# Replacements in a minibinder against a CHC2-type zinc finger protein

Target, a zinc finger CHC2-type domain-containing protein from Nocardiaceae: MFSMGNGNRPRLSVSGPGGGSVHAMERRIPDRTVDAIRAAVVLEDLISERTHLVRSGLDSMKALCPVHGERTPSMHVRPTRQRFHCFGCGAGGDAFDFIQAVDGVSRIESVELLANRVGLVIDYEDRGQ

Starting binder: QPPMSERELRRMIRYIRKGPLEFPEDVYINYAKSRGLSEKRLKELKKIVKKAFKKAEKAAAAQ

A model of the two together, with the target as the first chain:
């Protein structure tokens, strides 16, 4: 980043996840669209594609963490909340956080991937419009 | 895998104390147990988890 701070961009790009970039215009995904994708994704099904989930309580499942790897099932999922947390590496959150952590992609890319998974068309908008 | 270290335990305790306590109480205890935490430290952890859940219930009741 040039010393002119974050408001003036001498090269052609500055990007930030989900908007807030000070560069060239970034396309935004509306909050309602993100919420709809989140509601459509079943987190335990998504995680089961990467690691073997087993039930560990009434509203708890566990698995070997696909993010950092270890021999103890450190990743835990709460299906009623659609949240996960790995007690080994600290990764946690919702389905978007999972995809970001496992695939090493940006927030906006995680939203795009999960939109495609659930067959939802993203209605992008320009920031500042 | 080595037993849960003091550093790992402190990180877990910080996570528990910050909230939002996304999991039932037994999940925290069962994980620490599976990582070989001693019975003495498990009793201490149980108190911390119980206190955190009481605090969250109190906050929820207040709004």
């Amino acid at each position: 980043m040039f010393s002119m701070g974050n408001g003036n961009r001498p090269r052609l790009s500055v990007s930030g996840p989900g908007g807030g970039s000070v560069h060239a215009m970034e396309r935004r995904i509306p909050d309602r669209t993100v919420d709809a994708i989140r509601a459509a994704v079943v987190l335990e099904d998504l995680i089961s594609e990467r690691t073997h989930l087993v039930r560990s309580g009434l509203d708890s499942m566990k698995a070997l963490c696909p993010v950092h790897g270890e021999r103890t099932p450190s990743m835990h999922v709460r299906p009623t909340r659609q949240r996960f947390h790995c007690f080994g590496c600290g990764a946690g959150g919702d389905a978007f956080d999972f995809i970001q952590a496992v695939d090493g992609v940006s927030r906006i890319e995680s939203v795009e991937l999960l939109a495609n998974r659930v067959g939802l068309v993203i209605d992008y908008e320009d920031r500042g419009q | 895998q080595p037993p849960m270290s003091e550093r790992e335990l402190r990180r877990m305790i910080r996570y528990i104390r910050k909230g939002p306590l996304e999991f039932p109480e037994d999940v925290y205890i069962n994980y620490a147990k599976s990582r070989g935490l001693s019975e003495k430290r498990l009793k201490e952890l149980k108190k911390i988890v119980k206190k955190a859940f009481k605090k969250a219930e109190k906050a929820a009741a207040a709004q």

The site lay mainly on target strands, where H76, V77, F84 and H85, along with F87 in a loop, offered rings and nonpolar surface beside the positively charged R78, R81 and R83. The 63-residue binder approached chiefly with its first two helices and the loop between them.

All structures and outcomes here came from computed models of the complex, not from measurement. Each candidate was built on, and compared with, the best design so far, called the template.

## Candidate 1

Q1N shortened the binder's first residue, which touched target E70 and hydrogen-bonded to T72. Y31I removed a helix 2 ring lying against target S74 and F87. The candidate ranked worse and could not be placed reliably on the target. Either replacement may have removed useful contact.

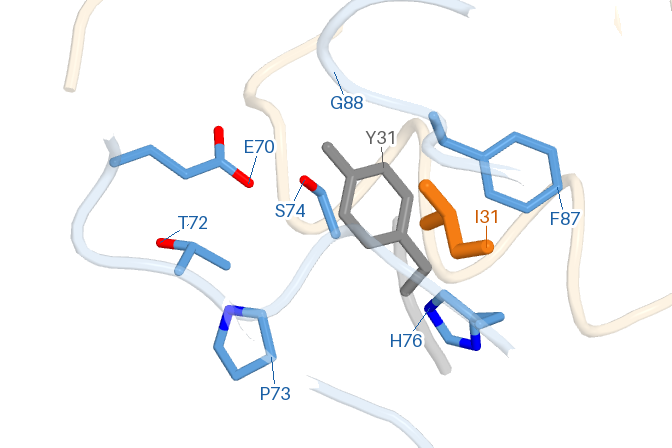
Y31I near target S74, H76 and F87, with the old side chain gray, the new one orange and target residues blue. Here and below, any dashes link polar atoms that lie close in one sampled model; the discussion ignores those that don't recur across predictions.

## Candidate 2

F23V shrank the loop residue touching target H76, V77, R78, F84 and H85, while V27T added a hydroxyl where helix 2 met target H76 and F87. Predicted binding was reduced, with no dependable arrangement of the complex. Losing nonpolar surface was a plausible cause.

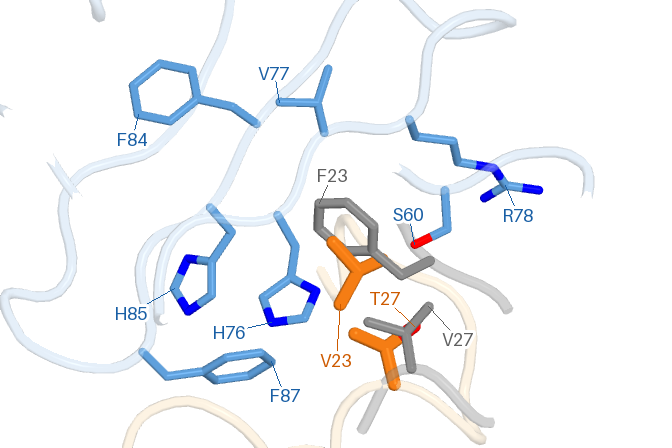
F23V and V27T beside target H76, V77, H85 and F87.

## Candidate 3

G19H added a side chain at a helix 1 position without lasting target contact. F23L exchanged the loop's broadly contacting ring for leucine. The calculation strongly favored the pair, and this became the template.

H19 made no stable contact, and L23 touched only target H76 and F87. However, the backbone of binder L21 gained hydrogen bonds to target R78 and R81, and binder R11 bonded to the backbone of target F87. Leucine may have let the neighboring backbone settle better, though a contribution from H19 could not be excluded.

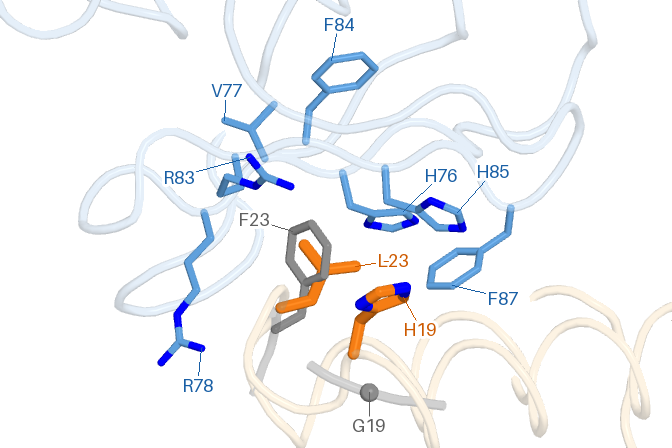
F23L and G19H with target H76, R78, H85 and F87.

## Candidate 4

L21I altered the helix 1 residue whose backbone bonded to target R78 and R81. L23F restored the ring where leucine met target H76 and F87. The result ranked far worse.

F23 reached more of the target, but the bond to target R81 disappeared, as did the contacts of binder R11 and M12 with target F87. The bulky ring, or isoleucine's branching near the backbone, may have shifted the fit. Broader contact at one position did not ensure a better interface.

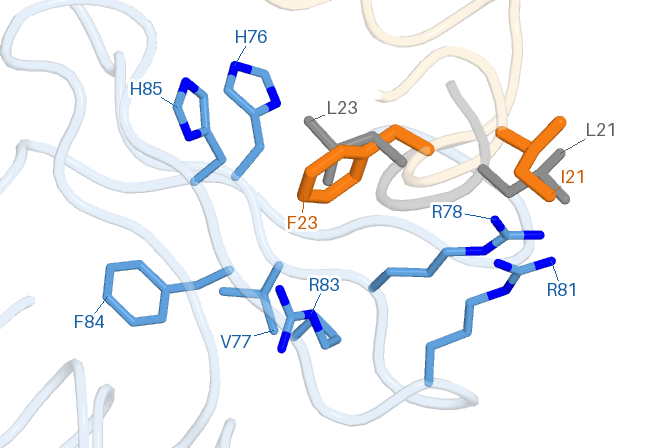
L23F and L21I with target H76, R78, R81 and H85.

## Candidate 5

L23S put a small polar group in place of the leucine against target H76 and F87, and V27H enlarged the valine touching target H76. By the model, this candidate was much less likely to bind. Its placement was uncertain, perhaps because the binder's nonpolar patch had been broken up.

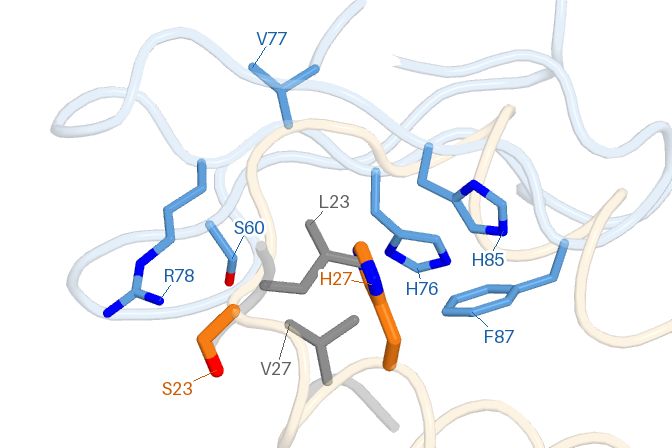
L23S and V27H laid onto the template's pose, near target H76 and F87.

## Candidate 6

In helix 2, V27A trimmed the side chain against target H76, and Y31F took the hydroxyl from the ring touching target S74, H76 and F87. These replacements were predicted to destabilize the complex greatly, and no clear binding geometry emerged. Valine's bulk, tyrosine's hydroxyl or both may have mattered.

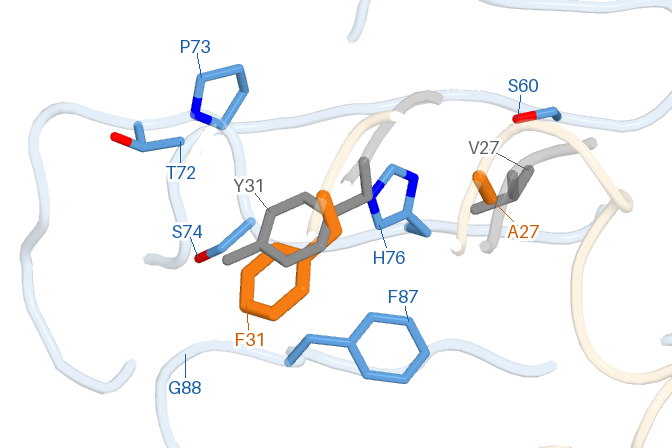
Y31F and V27A beside target S74, H76 and F87.

## Candidate 7

E22R reversed the charge of a helix 1 residue that formed salt bridges with target R81 and R83. Y28F removed the hydroxyl from a helix 2 ring resting on target F87. Predicted binding fell sharply, leaving the binder's position unresolved. Repulsion between arginines seemed likely, although Y28F was never tested alone.

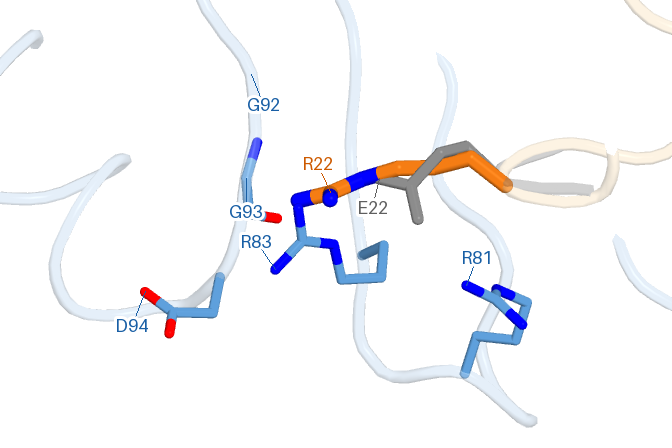
E22R superimposed on the template's pose, near target R81 and R83.

## Candidate 8

L21Y, E22D and L23F changed the binder stretch that met target R78, R81, R83, H76 and F87, while A61K changed a helix 3 residue outside the interface. The combination was strongly disfavored and gave no trustworthy model of the contacts. It shared L23F with candidate 4, making that ring one suspect among several.

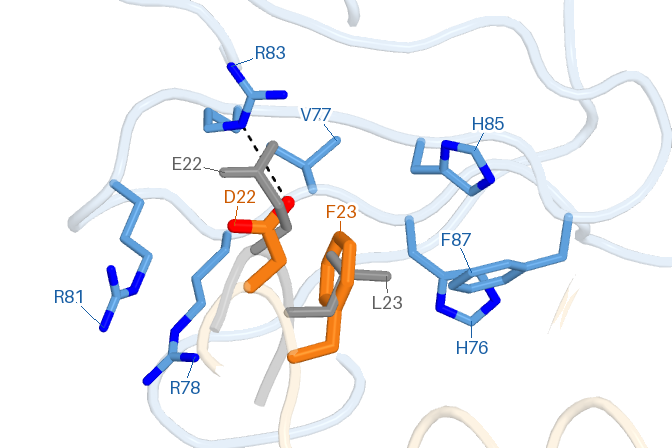
L23F and E22D with target H76, R81, R83 and F87.

## Candidate 9

H19G and N30D altered binder positions without persistent contacts. E22D shortened the acid paired with target R81 and R83, and L23F replaced the leucine against target H76 and F87. This candidate ranked worse.

D22 kept a salt bridge to target R83 and F23 spread across the strands, but the hydrogen bonds gained in candidate 3 vanished. With positions 19 and 23 reverted, the binder appeared to return toward its starting fit.

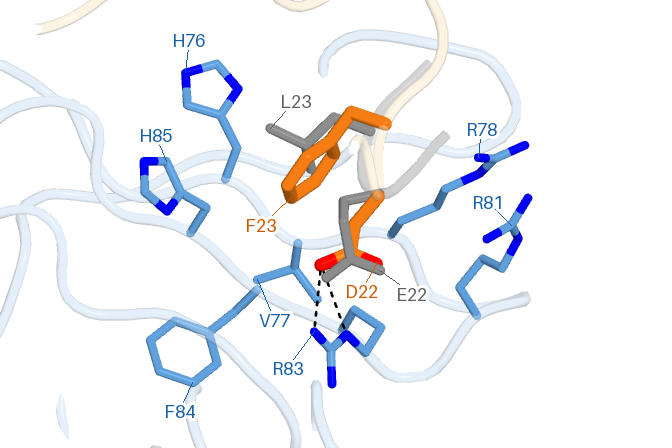
L23F and E22D among target H76, R78, R83 and H85.

## Candidate 10

L21W placed a large ring where the binder backbone bonded to target R78 and R81. L23Q put an amide where leucine met target H76 and F87. The model judged binding much less likely and found no convincing placement. Crowding at 21 or polarity at 23 could have been responsible.

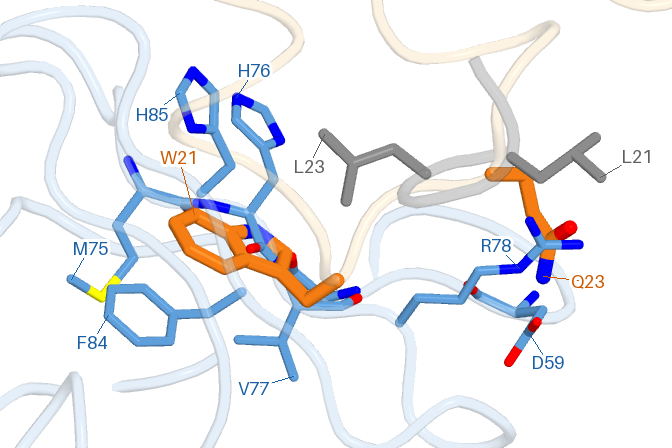
L23Q and L21W overlaid on the template's pose, near target H76, V77 and R78.

## Candidate 11

P20A replaced a helix 1 proline with no regular target partner, and E22D shortened the acid bridging to target R81 and R83. Predicted binding improved, and both replacements entered the template.

A20 stayed out of contact, while D22 retained packing and a salt bridge with target R83 alone. Binder L21, L23 and V27 gained packing against target R81, V77 and F87, respectively, although binder Y31 left target H76 and binder R35 left target T72. Removing proline's constraint or shortening the acid may have seated this segment more closely. E22D had also appeared in candidates 8 and 9, so its value perhaps depended on the accompanying replacements.

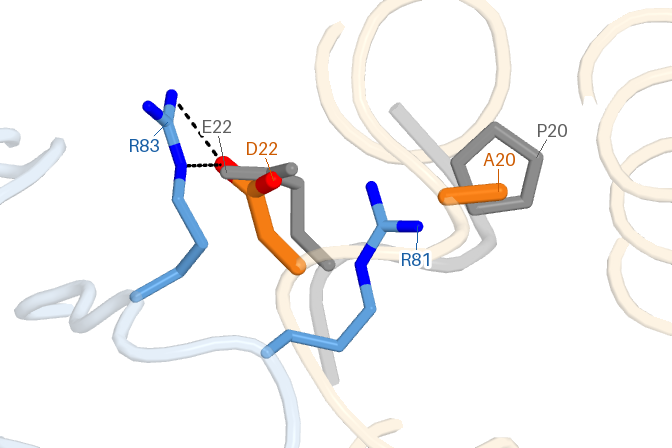
E22D and P20A with target R81 and R83.

## Candidate 12

V27E introduced charge where valine touched target H76 and F87, and Y31M replaced a ring against target F87 with a flexible chain. The calculation heavily disfavored the pair and could not settle on a docking arrangement. Burying an acid or losing aromatic packing could explain this.

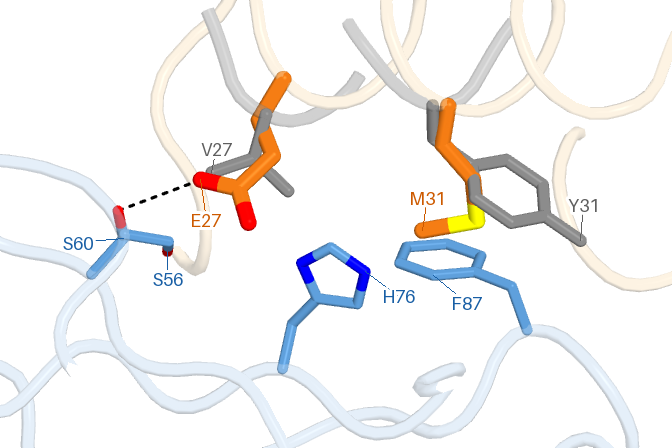
V27E and Y31M near target S60, H76 and F87.

## Candidate 13

M12L changed a helix 1 residue lying against target F87. E25P, D26E and N30D changed helix 2 positions without sustained target contact. Together they were predicted to stabilize the complex, and all were carried into the template.

L12 still touched target F87 and the others gained no partners, so the contacts did not explain the improvement. Proline near the start of helix 2 may have helped set the binder's shape.

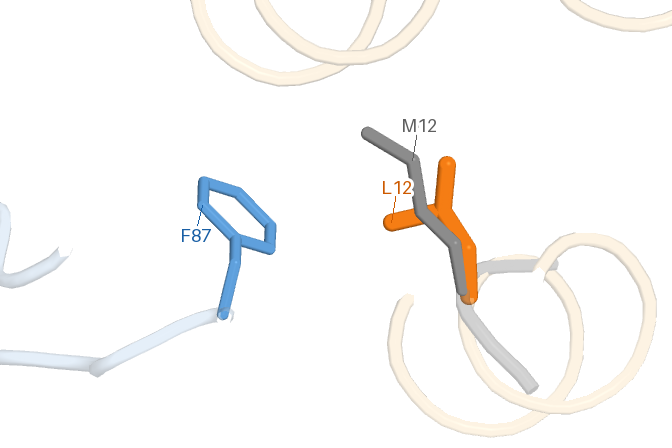
M12L beside target F87.

## Candidate 14

D22Q neutralized the acid paired with target R83. L23H put a polar ring where leucine touched target H76, V77, H85 and F87. The candidate ranked far below the template.

Q22 made a backbone hydrogen bond to target R78 but no salt bridge, H23 touched only target F87, and binder P24 lost target D59 and S60. Weaker charge pairing and looser loop packing probably outweighed the contacts gained elsewhere.

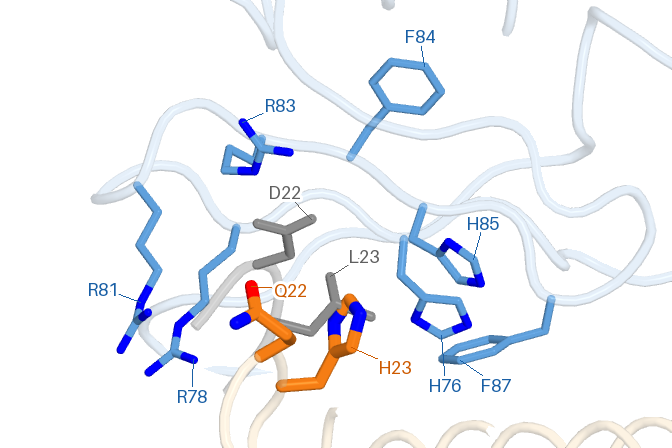
L23H and D22Q with target H76, R78, R83 and F87.

## Candidate 15

L12Y enlarged the side chain against target F87. L21E made an acid of the residue that rested on target R81 and bonded through its backbone to target R78. Predicted binding was greatly reduced.

Those contacts survived, and E21 even added a salt bridge to target R81, so they offered no explanation. The cost of stripping water from the acid, or of accommodating tyrosine, may have exceeded any gain.

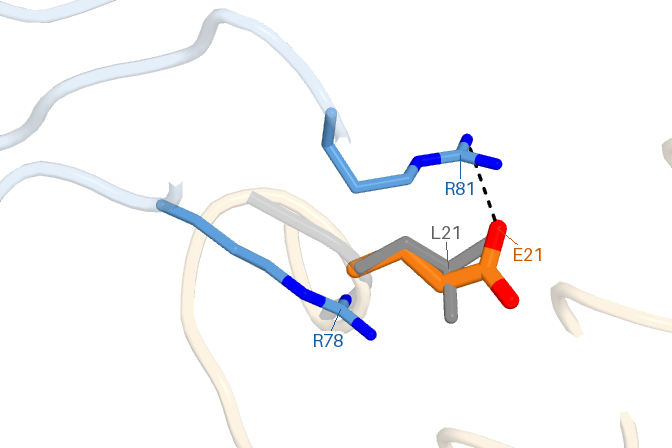
L21E beside target R78 and R81.

## Candidate 16

L21Q and D22Q put neutral amides in place of the leucine contacting target R78 and R81 and the aspartate paired with target R83. The pair was predicted to destabilize the complex markedly.

The Q21 backbone bonded to target R78 and R81, while Q22 held target R83 by a hydrogen bond instead of a salt bridge. Binder L23 lost target H85, and binder V27 lost target F87. Neutral hydrogen bonds apparently could not make up for the lost charge and packing.

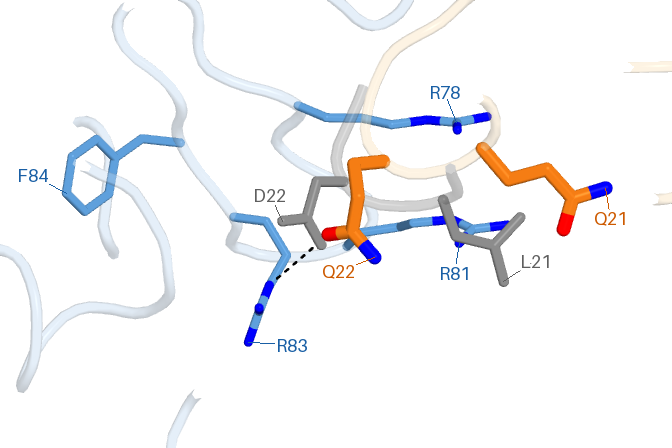
L21Q and D22Q with target R78, R81 and R83.

## The final design and what the target wants

Candidate 13 was the best overall and ranked far better than the start, with a confidently predicted interface. It carried M12L, G19H, P20A, E22D, F23L, E25P, D26E and N30D.

Final binder: QPPMSERELRRLIRYIRKHALDLPPEVYIDYAKSRGLSEKRLKELKKIVKKAFKKAEKAAAAQ

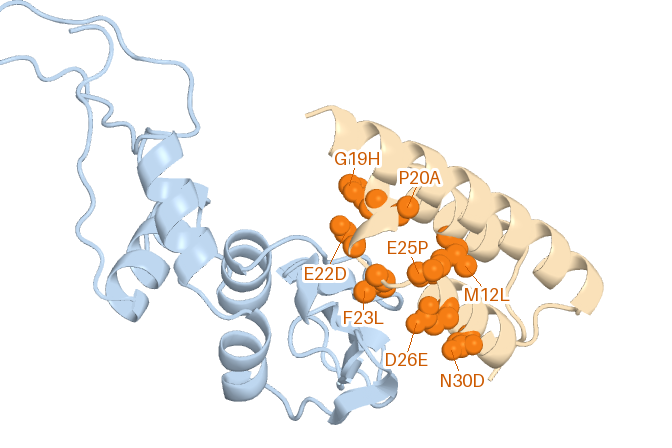
The whole final complex, with the target pale blue, the binder pale orange and side chains that differ from the start as orange spheres.

The predictions favored nonpolar and aromatic side chains around target F87, supplied by binder L12, L23, V27, Y28 and Y31. Binder Y15 covered target H85, and binder P24 rested on target D59, S60 and R78. The best designs had leucine at 23, which suggested a need for a medium-sized nonpolar residue there. Facing the target's arginines, they kept leucine at 21, its backbone bonded to target R78, and an acid at 22 paired with target R83.

The calculation disfavored candidates that removed that acid, replaced L21, put a polar residue or a ring in place of L23, or altered V27 or Y31. Because replacements always came in groups, these preferences were firmest for the combination: a close-fitting nonpolar patch beside backbone hydrogen bonds and a salt bridge.